# Mutating a nanobody against a cupin domain protein

The target is an (S)-ureidoglycine aminohydrolase cupin domain-containing protein from Alphaproteobacteria.

Target sequence: MQRFQIVNSVAGLDLGATNPKPTSVSGNQREAAKALFQSNDKALNIGIWDCSPGRFTADRAESSETCYILSGRVTLHDSDGRAQDLGAGDMMTLPKGWRGEWTIHEQTRKIYILHEDTDQSPMIMPLAARTDGSA

Starting nanobody binder (both chains are numbered sequentially): QVQLVETGGGLVQPGGSLKLSCAASGSSISDMDDGWYRQAPGKQRELVATMIRGRPRISEDSVKGRFTISRDNAKNTVYLQMNSLKPEDTAVYYCNAYRGNIGLFQYWGQGTQVTVSS

Modelled complex:
């Protein structure tokens, strides 16, 4: 029997020890993360992440990532040179295949939702709204 | 999933050399980014070297010119060649591999101890 699981006060959750962000290109960034949920097939992963100021490279080769910014401020940089600022209360999705960089302007915490969707056809819906989205 | 096992640590005298290996199993690491980290007693874990998009980089200034990271995709293994070892290189060395840019898909080894003393 499966039971619901609760994590209270995620904005203040202790994520444990920090580690150097390996893809950091400036700022000697440190990150921490805590997994909150993983589906049985391991394709869906949800957790909390922190990162210190700086800039790092990112590559969504294996999965999409949806992020909700709990605190802090970031700039996403597409490989095409486009940039978008995000702060607390903003949500974005980096689709599978997206590549780019993040600039972290101040200590930032986010909820992340990672999905490795490798074999599902979507429900049939018009996708016009998705064509206006950037990665 | 990927499992990582570090080998090659041990006790060595100052000026000596060691080559650490990080053997991956479960999946190929050829499409992943890799790193070597170390943690000395009483210190935070620090980044030593990375292999990002196939490009090696030595991240710790005190080891530039002495350490080299490399990868053999056919053996699914990442290496750290450590030359001219000094007592301050004493630490547990960890390898890391990951897909994407977030911590959940990071895979860590158990670590291998390197002790440099006379």
């Amino acid at each position: 029997m499966q039971r619901f699981q609760i994590v209270n006060s995620v904005a203040g959750l202790d994520l444990g020890a920090t580690n150097p962000k390996p893809t950091s290109v400036s700022g000697n960034q440190r990150e921490a993360a805590k997994a909150l949920f993983q589906s049985n097939d391991k394709a869906l992963n949800i957790g909390i992440w922190d990162c210190s100021p700086g800039r790092f490279t990112a590559d969504r080769a294996e999965s999409s990532e949806t992020c909700y910014i709990l605190s802090g401020r970031v700039t996403l940089h597409d490989s095409d040179g486009r940039a978008q600022d995000l702060g607390a209360g903003d949500m974005m999705t980096l689709p599978k295949g997206w590549r780019g960089e993040w600039t972290i302007h101040e200590q930032t915490r986010k909820i992340y939702i990672l999905h490795e969707d490798t074999d599902q056809s979507p429900m049939i819906m018009p996708l016009a709204a998705r064509t206006d989205g950037s990665a | 999933q990927v499992q990582l096992v570090e080998t090659g640590g041990g006790l060595v005298q100052p000026g000596g050399s060691l080559k650490l290996s990080c053997a991956a199993s479960g999946s190929s690491i050829s499409d992943m980014d890799d790193g070597w980290y170390r943690q000395a007693p009483g210190k935070q874990r620090e980044l030593v070297a990375t292999m990002i998009r196939g490009r090696p980089r030595i991240s710790e200034d005190s080891v530039k010119g002495r350490f080299t990271i490399s990868r053999d995709n056919a053996k699914n293994t990442v290496y750290l060649q450590m030359n001219s070892l000094k007592p301050e290189d004493t630490a547990v060395y960890y390898c890391n591999a990951y897909r994407g840019n977030i911590g959940l898909f990071q895979y860590w080894g158990q670590g291998t101890q390197v002790t440099v003393s006379s």

All structures and binding effects described here are computed, and none has been measured.

## Step 1. Positions 53 and 57

With serine in place of Arg53 and tryptophan in place of Arg57, both in the binder's CDR2, predicted binding is reduced. Arg53 originally sits near the like-charged target Arg99, while Arg57 grazes target Ser24 and Val25. The variant cannot be placed reliably on the target, so the cause is unclear. The starting sequence remains the working design.

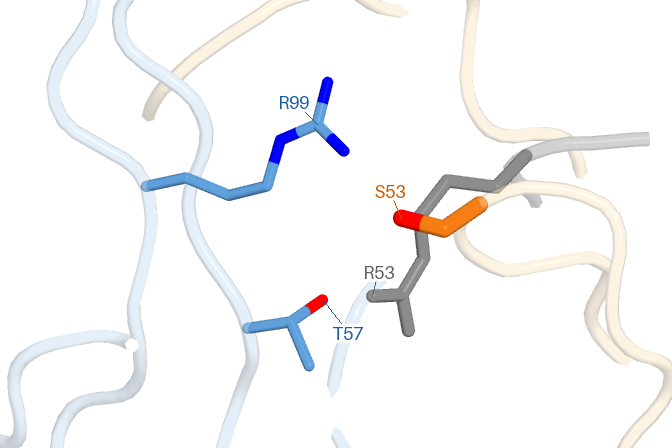
Serine in place of Arg53 near target Thr57 and Arg99, with the old side chain gray, the new one orange and target residues blue. The close-ups each come from a single predicted structure, whose polar contacts are dashed; only those that persist from model to model count as bonds in the text.

## Step 2. Positions 100 and 104

Arginine in place of Gly100 and phenylalanine in place of Leu104, both in CDR3, are predicted to boost binding. Arg100, like the glycine, only brushes target Arg60. Leu104 rests on target Asn45, Tyr112 and Leu114, whereas Phe104 meets Ala33, Trp49 and Tyr112, an aromatic patch that plausibly suits a ring. The pose also shifts, so neither mutation can be credited alone. Both enter the working design.

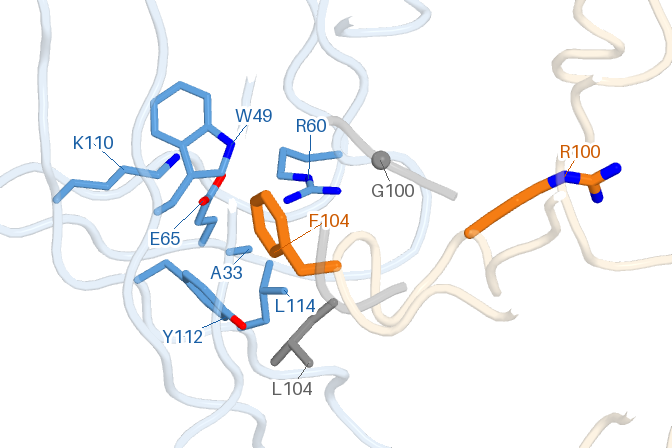
Phenylalanine in place of Leu104 and arginine in place of Gly100, with target Ala33, Trp49, Arg60 and Tyr112.

## Step 3. Positions 50 and 98

A binder with lysine in place of Thr50 (CDR2) and proline in place of Tyr98 (CDR3) is much less likely to bind, by the model. Both original residues lie against target Pro22, the tyrosine only lightly, and no dependable pose emerges without them. Lysine may crowd this nonpolar spot, or proline may distort the base of CDR3. Neither is kept.

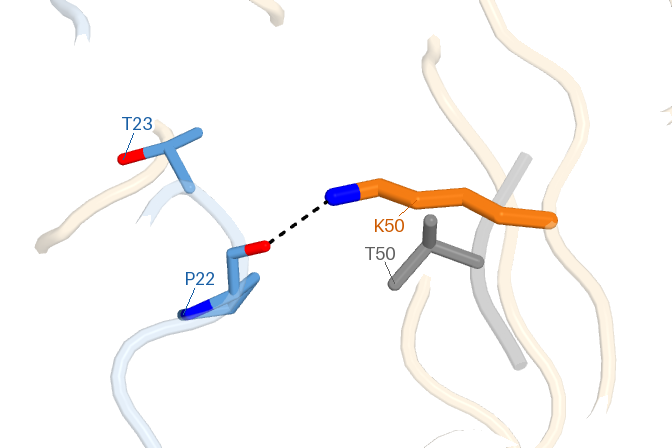
Lysine in place of Thr50, beside target Pro22 and Thr23.

## Step 4. Position 106

Arginine in place of Gln106 in CDR3 leaves predicted binding essentially unchanged. The glutamine has no consistent partner at this stage, while arginine reaches target Pro22 and forms a salt bridge with target Glu31. These contacts do not explain the lack of gain, and Gln106 stays.

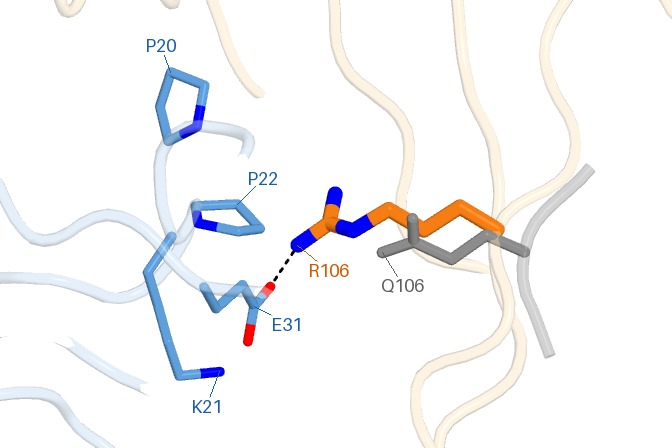
Arginine in place of Gln106, near target Pro22 and Glu31.

## Step 5. Position 102

Predicted binding is improved by arginine in place of Ile102 in CDR3. Isoleucine only skims target Gln38, Asn45 and Leu114. Arginine lies along target Lys42 and Asn45 and pairs with Glu116, suggesting that a long, positive side chain better suits this polar area. Binder Phe104 also gains contact with target Glu31 and a backbone hydrogen bond to Tyr112. Arg102 is carried forward.

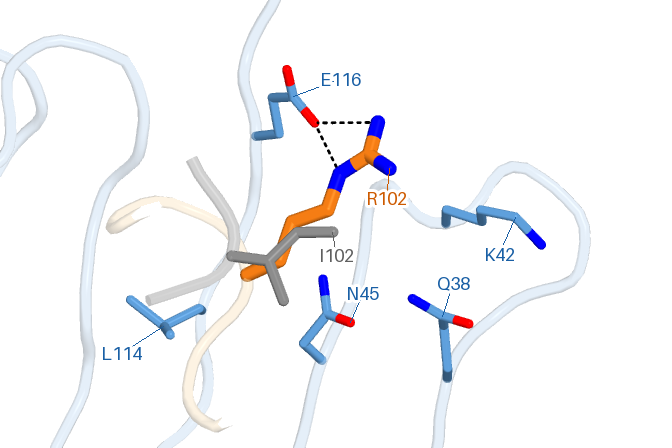
Arginine in place of Ile102, with target Lys42, Asn45 and Glu116.

## Step 6. Positions 50 and 104

Aspartate in place of Thr50 and leucine in place of Phe104 are predicted to diminish binding sharply. Beforehand, Thr50 grazes target Pro22, and Phe104 contacts target Glu31, Ala33 and Tyr112. Afterward, the pose is undetermined. Since the starting binder docks with Leu104, a charge near Pro22 is the likelier problem, though losing the ring may contribute. Both mutations are dropped.

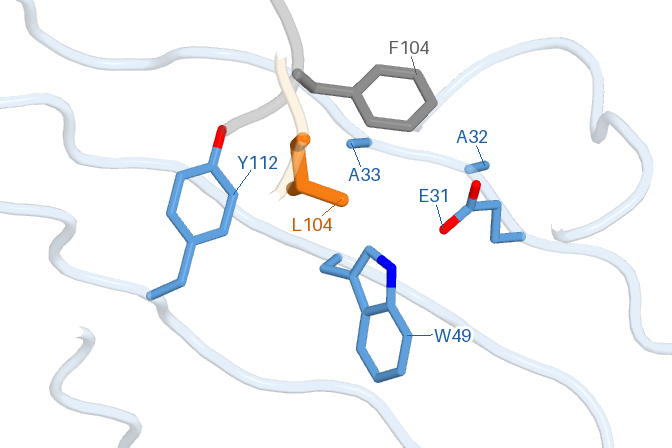
Leucine in place of Phe104, near target Glu31, Ala33 and Tyr112.

## Step 7. Positions 101, 103 and 105

With aspartate in place of Asn101, aspartate in place of Gly103 and leucine in place of Phe105, all in CDR3, predicted binding is greatly improved.

Asn101 contacts target Glu62 and Glu116. Asp101 instead settles against the target's Arg60–Ser63 loop, hydrogen-bonding through its own backbone to Arg60, and also to Ser63 and the backbone of Glu62 and Ser63. A short carboxylate is well suited to accepting such bonds.

Gly103 hardly reaches target Tyr112 and Leu114, whereas Asp103 forms a salt bridge with target Lys21, despite the nearby negative Glu31. Position 105 trades target Ala35, Gln38 and Asn45 for Tyr112. Meanwhile, binder Arg99 pairs with target Glu116, and binder Arg102 leaves Lys42 and Asn45. The individual contributions cannot be separated, and all three mutations join the working design.

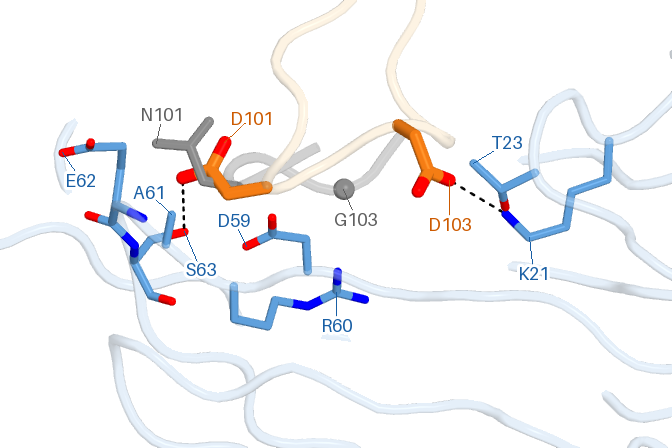
Aspartates in place of Asn101 and Gly103, with the old binder laid onto the new pose near target Lys21 and Arg60–Ser63.

## Step 8. Positions 31, 32 and 98

Lysine in place of Asp31, tyrosine in place of Met32 and tryptophan in place of Tyr98 leave predicted binding about the same. The two CDR1 positions, 31 and 32, make no lasting contact before or after. Tryptophan covers target Pro22 much as tyrosine does, and binder Asp103 gains contact with target Thr23. Nothing is retained.

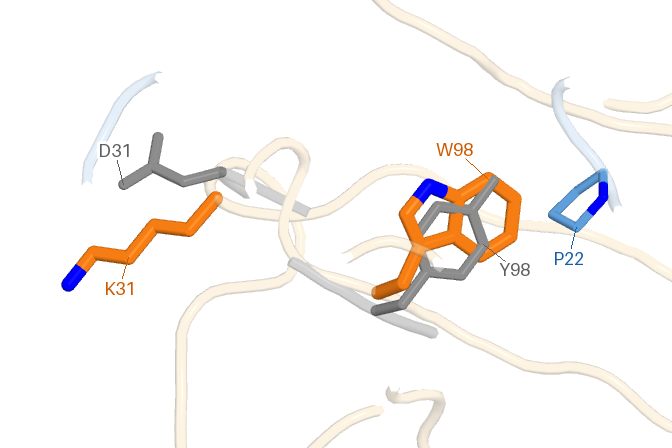
Tryptophan in place of Tyr98 and lysine in place of Asp31, with target Pro22.

## Step 9. Positions 31, 34 and 98

Combining lysine in place of Asp31, threonine in place of Asp34 and tryptophan in place of Tyr98 has little effect on predicted binding. Position 34, also in CDR1, has no regular target partner as either residue. The Pro22 and Thr23 contacts match step 8, and the working design stands.

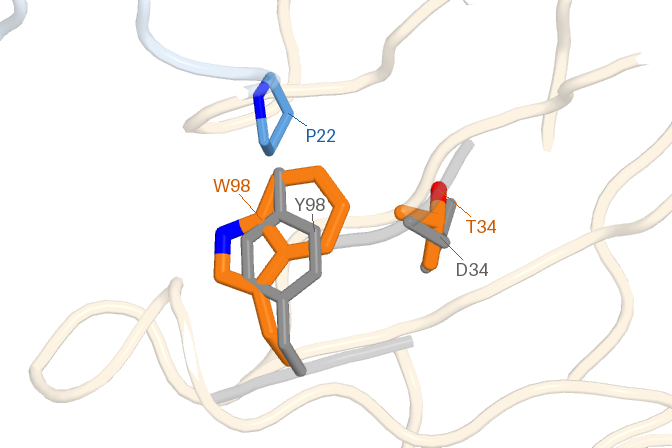
Tryptophan in place of Tyr98 and threonine in place of Asp34, with target Pro22.

## Step 10. Positions 100, 101 and 103

With tyrosine in place of Arg100, glutamine in place of Asp101 and glycine in place of Asp103, the binder is far less likely to bind, by the model. Position 100 leaves target Asp59 for Pro22, Glu31 and Arg60. Gln101 still hydrogen-bonds to the loop around target Ser63, but Gly103 cannot pair with target Lys21, and binder Arg102 loses target Ser63 and Leu114. Removing three charges may cost more than the new contacts repay. The set is discarded.

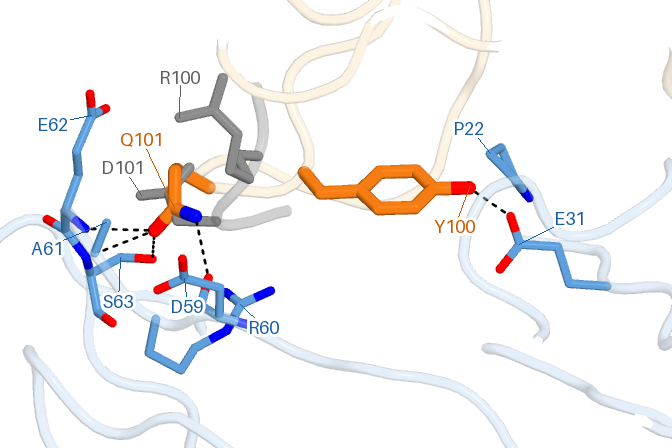
Glutamine in place of Asp101 and tyrosine in place of Arg100, with target Pro22, Glu31 and Asp59–Ser63.

## Step 11. Positions 31 and 98

Predicted binding is effectively unchanged with only lysine in place of Asp31 and tryptophan in place of Tyr98. Position 31 again finds no stable partner, and either ring at 98 rests on target Pro22, which appears to accept both. Neither mutation is adopted.

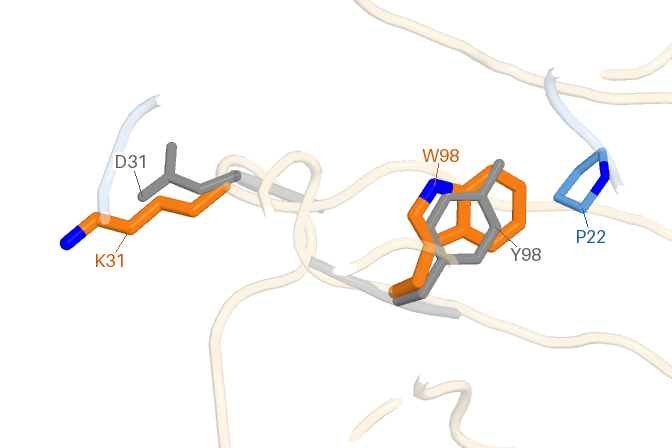
Tryptophan in place of Tyr98 and lysine in place of Asp31, shown with target Pro22.

## Step 12. Positions 34, 98 and 102

Threonine in place of Asp34, tryptophan in place of Tyr98 and phenylalanine in place of Arg102 are predicted to diminish binding. The first two are tolerated in step 9, which points to position 102. Arginine there contacts target Leu114 and hydrogen-bonds to Ser63. Phenylalanine keeps Leu114 but loses that bond and sets an uncharged ring against target Glu116, probably a poorer match. The working design is kept.

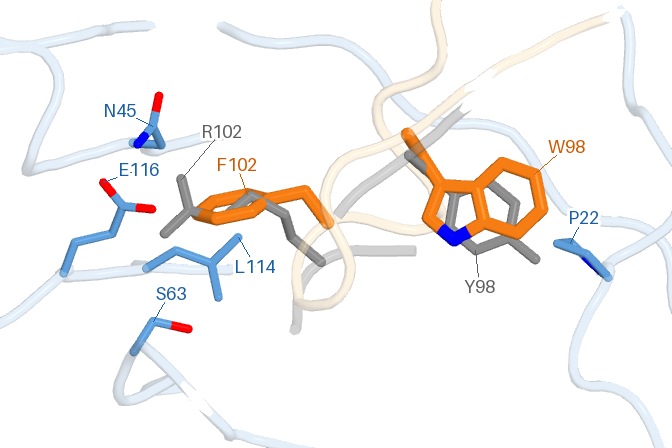
Phenylalanine in place of Arg102 and tryptophan in place of Tyr98, with target Pro22, Ser63, Leu114 and Glu116.

## Step 13. Positions 34 and 106

Predicted binding is greatly reduced with threonine in place of Asp34 and glycine in place of Gln106. Position 34 still has no steady partner, making glycine the likelier cause. Gln106 now hydrogen-bonds to target Glu31, and glycine removes that bond and may loosen CDR3. Consistent with this, binder Arg99 loses target Glu116, Arg100 loses Asp59, and Asp101 loses its bond to the Ser63 backbone. Neither mutation is kept.

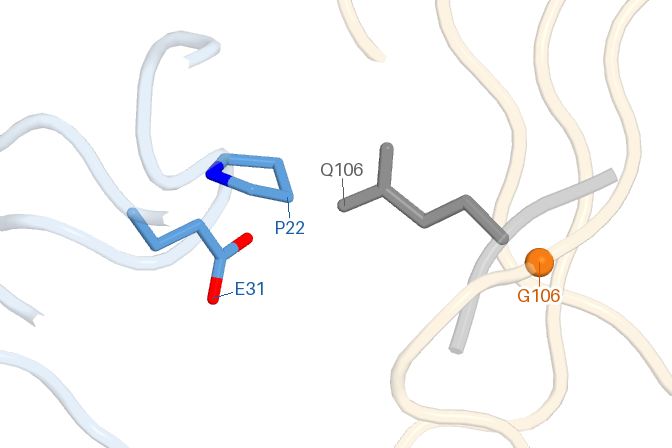
Glycine in place of Gln106, near target Pro22 and Glu31.

## Step 14. Positions 53 and 98

Serine in place of Arg53 and tryptophan in place of Tyr98 leave predicted binding roughly level. Trp98 again covers target Pro22. Serine gives up both a salt bridge to target Asp59 and a repulsion from target Arg99, which may cancel. This tolerance casts suspicion on Trp57 in step 1, although the background differs. The working design stays.

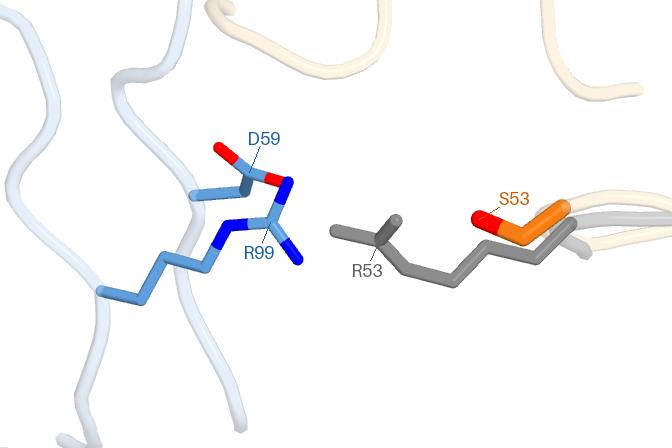
Serine in place of Arg53, near target Asp59 and Arg99.

## Step 15. Positions 50, 99 and 101

Arginine in place of Thr50, tyrosine in place of Arg99 and glutamate in place of Asp101 are predicted to diminish binding severely. No credible pose is found. Arginine may crowd target Pro22, tyrosine cannot keep the salt bridge to target Glu116, and glutamate may be too long for the Arg60–Ser63 loop. Any of these could be responsible, and none is carried forward.

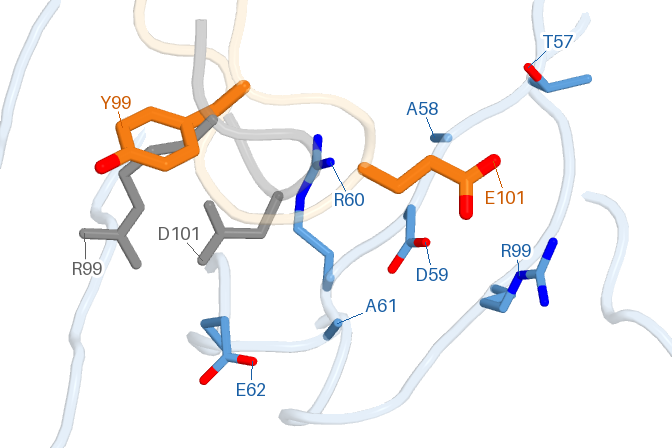
Glutamate in place of Asp101 and tyrosine in place of Arg99, laid onto the earlier design's pose near target Asp59–Glu62.

## The resulting design

The best design comes from step 7 and carries Arg100, Asp101, Arg102, Asp103, Phe104 and Leu105. Its predicted binding is greatly improved over the start, and its interface is modelled with confidence.

Final sequence: QVQLVETGGGLVQPGGSLKLSCAASGSSISDMDDGWYRQAPGKQRELVATMIRGRPRISEDSVKGRFTISRDNAKNTVYLQMNSLKPEDTAVYYCNAYRRDRDFLQYWGQGTQVTVSS

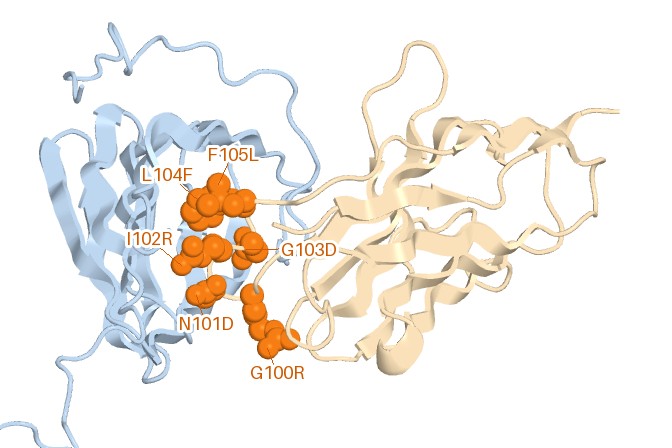
The final complex, with the target pale blue, the binder pale orange and side chains that differ from the start as orange spheres.

## What the target wants from a binder

The predictions favor a CDR3 that combines well-placed charges with a hydrophobic anchor. Binder arginines at 99, 100 and 102 meet target Glu116, Asp59 and Ser63, respectively. Aspartate at 101 fits the target's Arg60–Ser63 loop, and aspartate at 103 pairs with Lys21. Phe104 rests among target Trp49, Glu65, Tyr112 and Leu114, with binder Leu105 also on Tyr112. Position 98 takes tyrosine or tryptophan over target Pro22, and position 106 appears to need a hydrogen-bond donor for target Glu31.

The binder's framework, never varied, adds Tyr37 and Leu47 on target Pro20, residues 44–46 at target Arg30, and Trp108 on target Asn19. The tested CDR1 mutations offer no predicted gain.

The predictions argue against charged residues at binder position 50, phenylalanine at 102, glycine at 106 and stripping the charges from CDR3, although each was tested only alongside other mutations.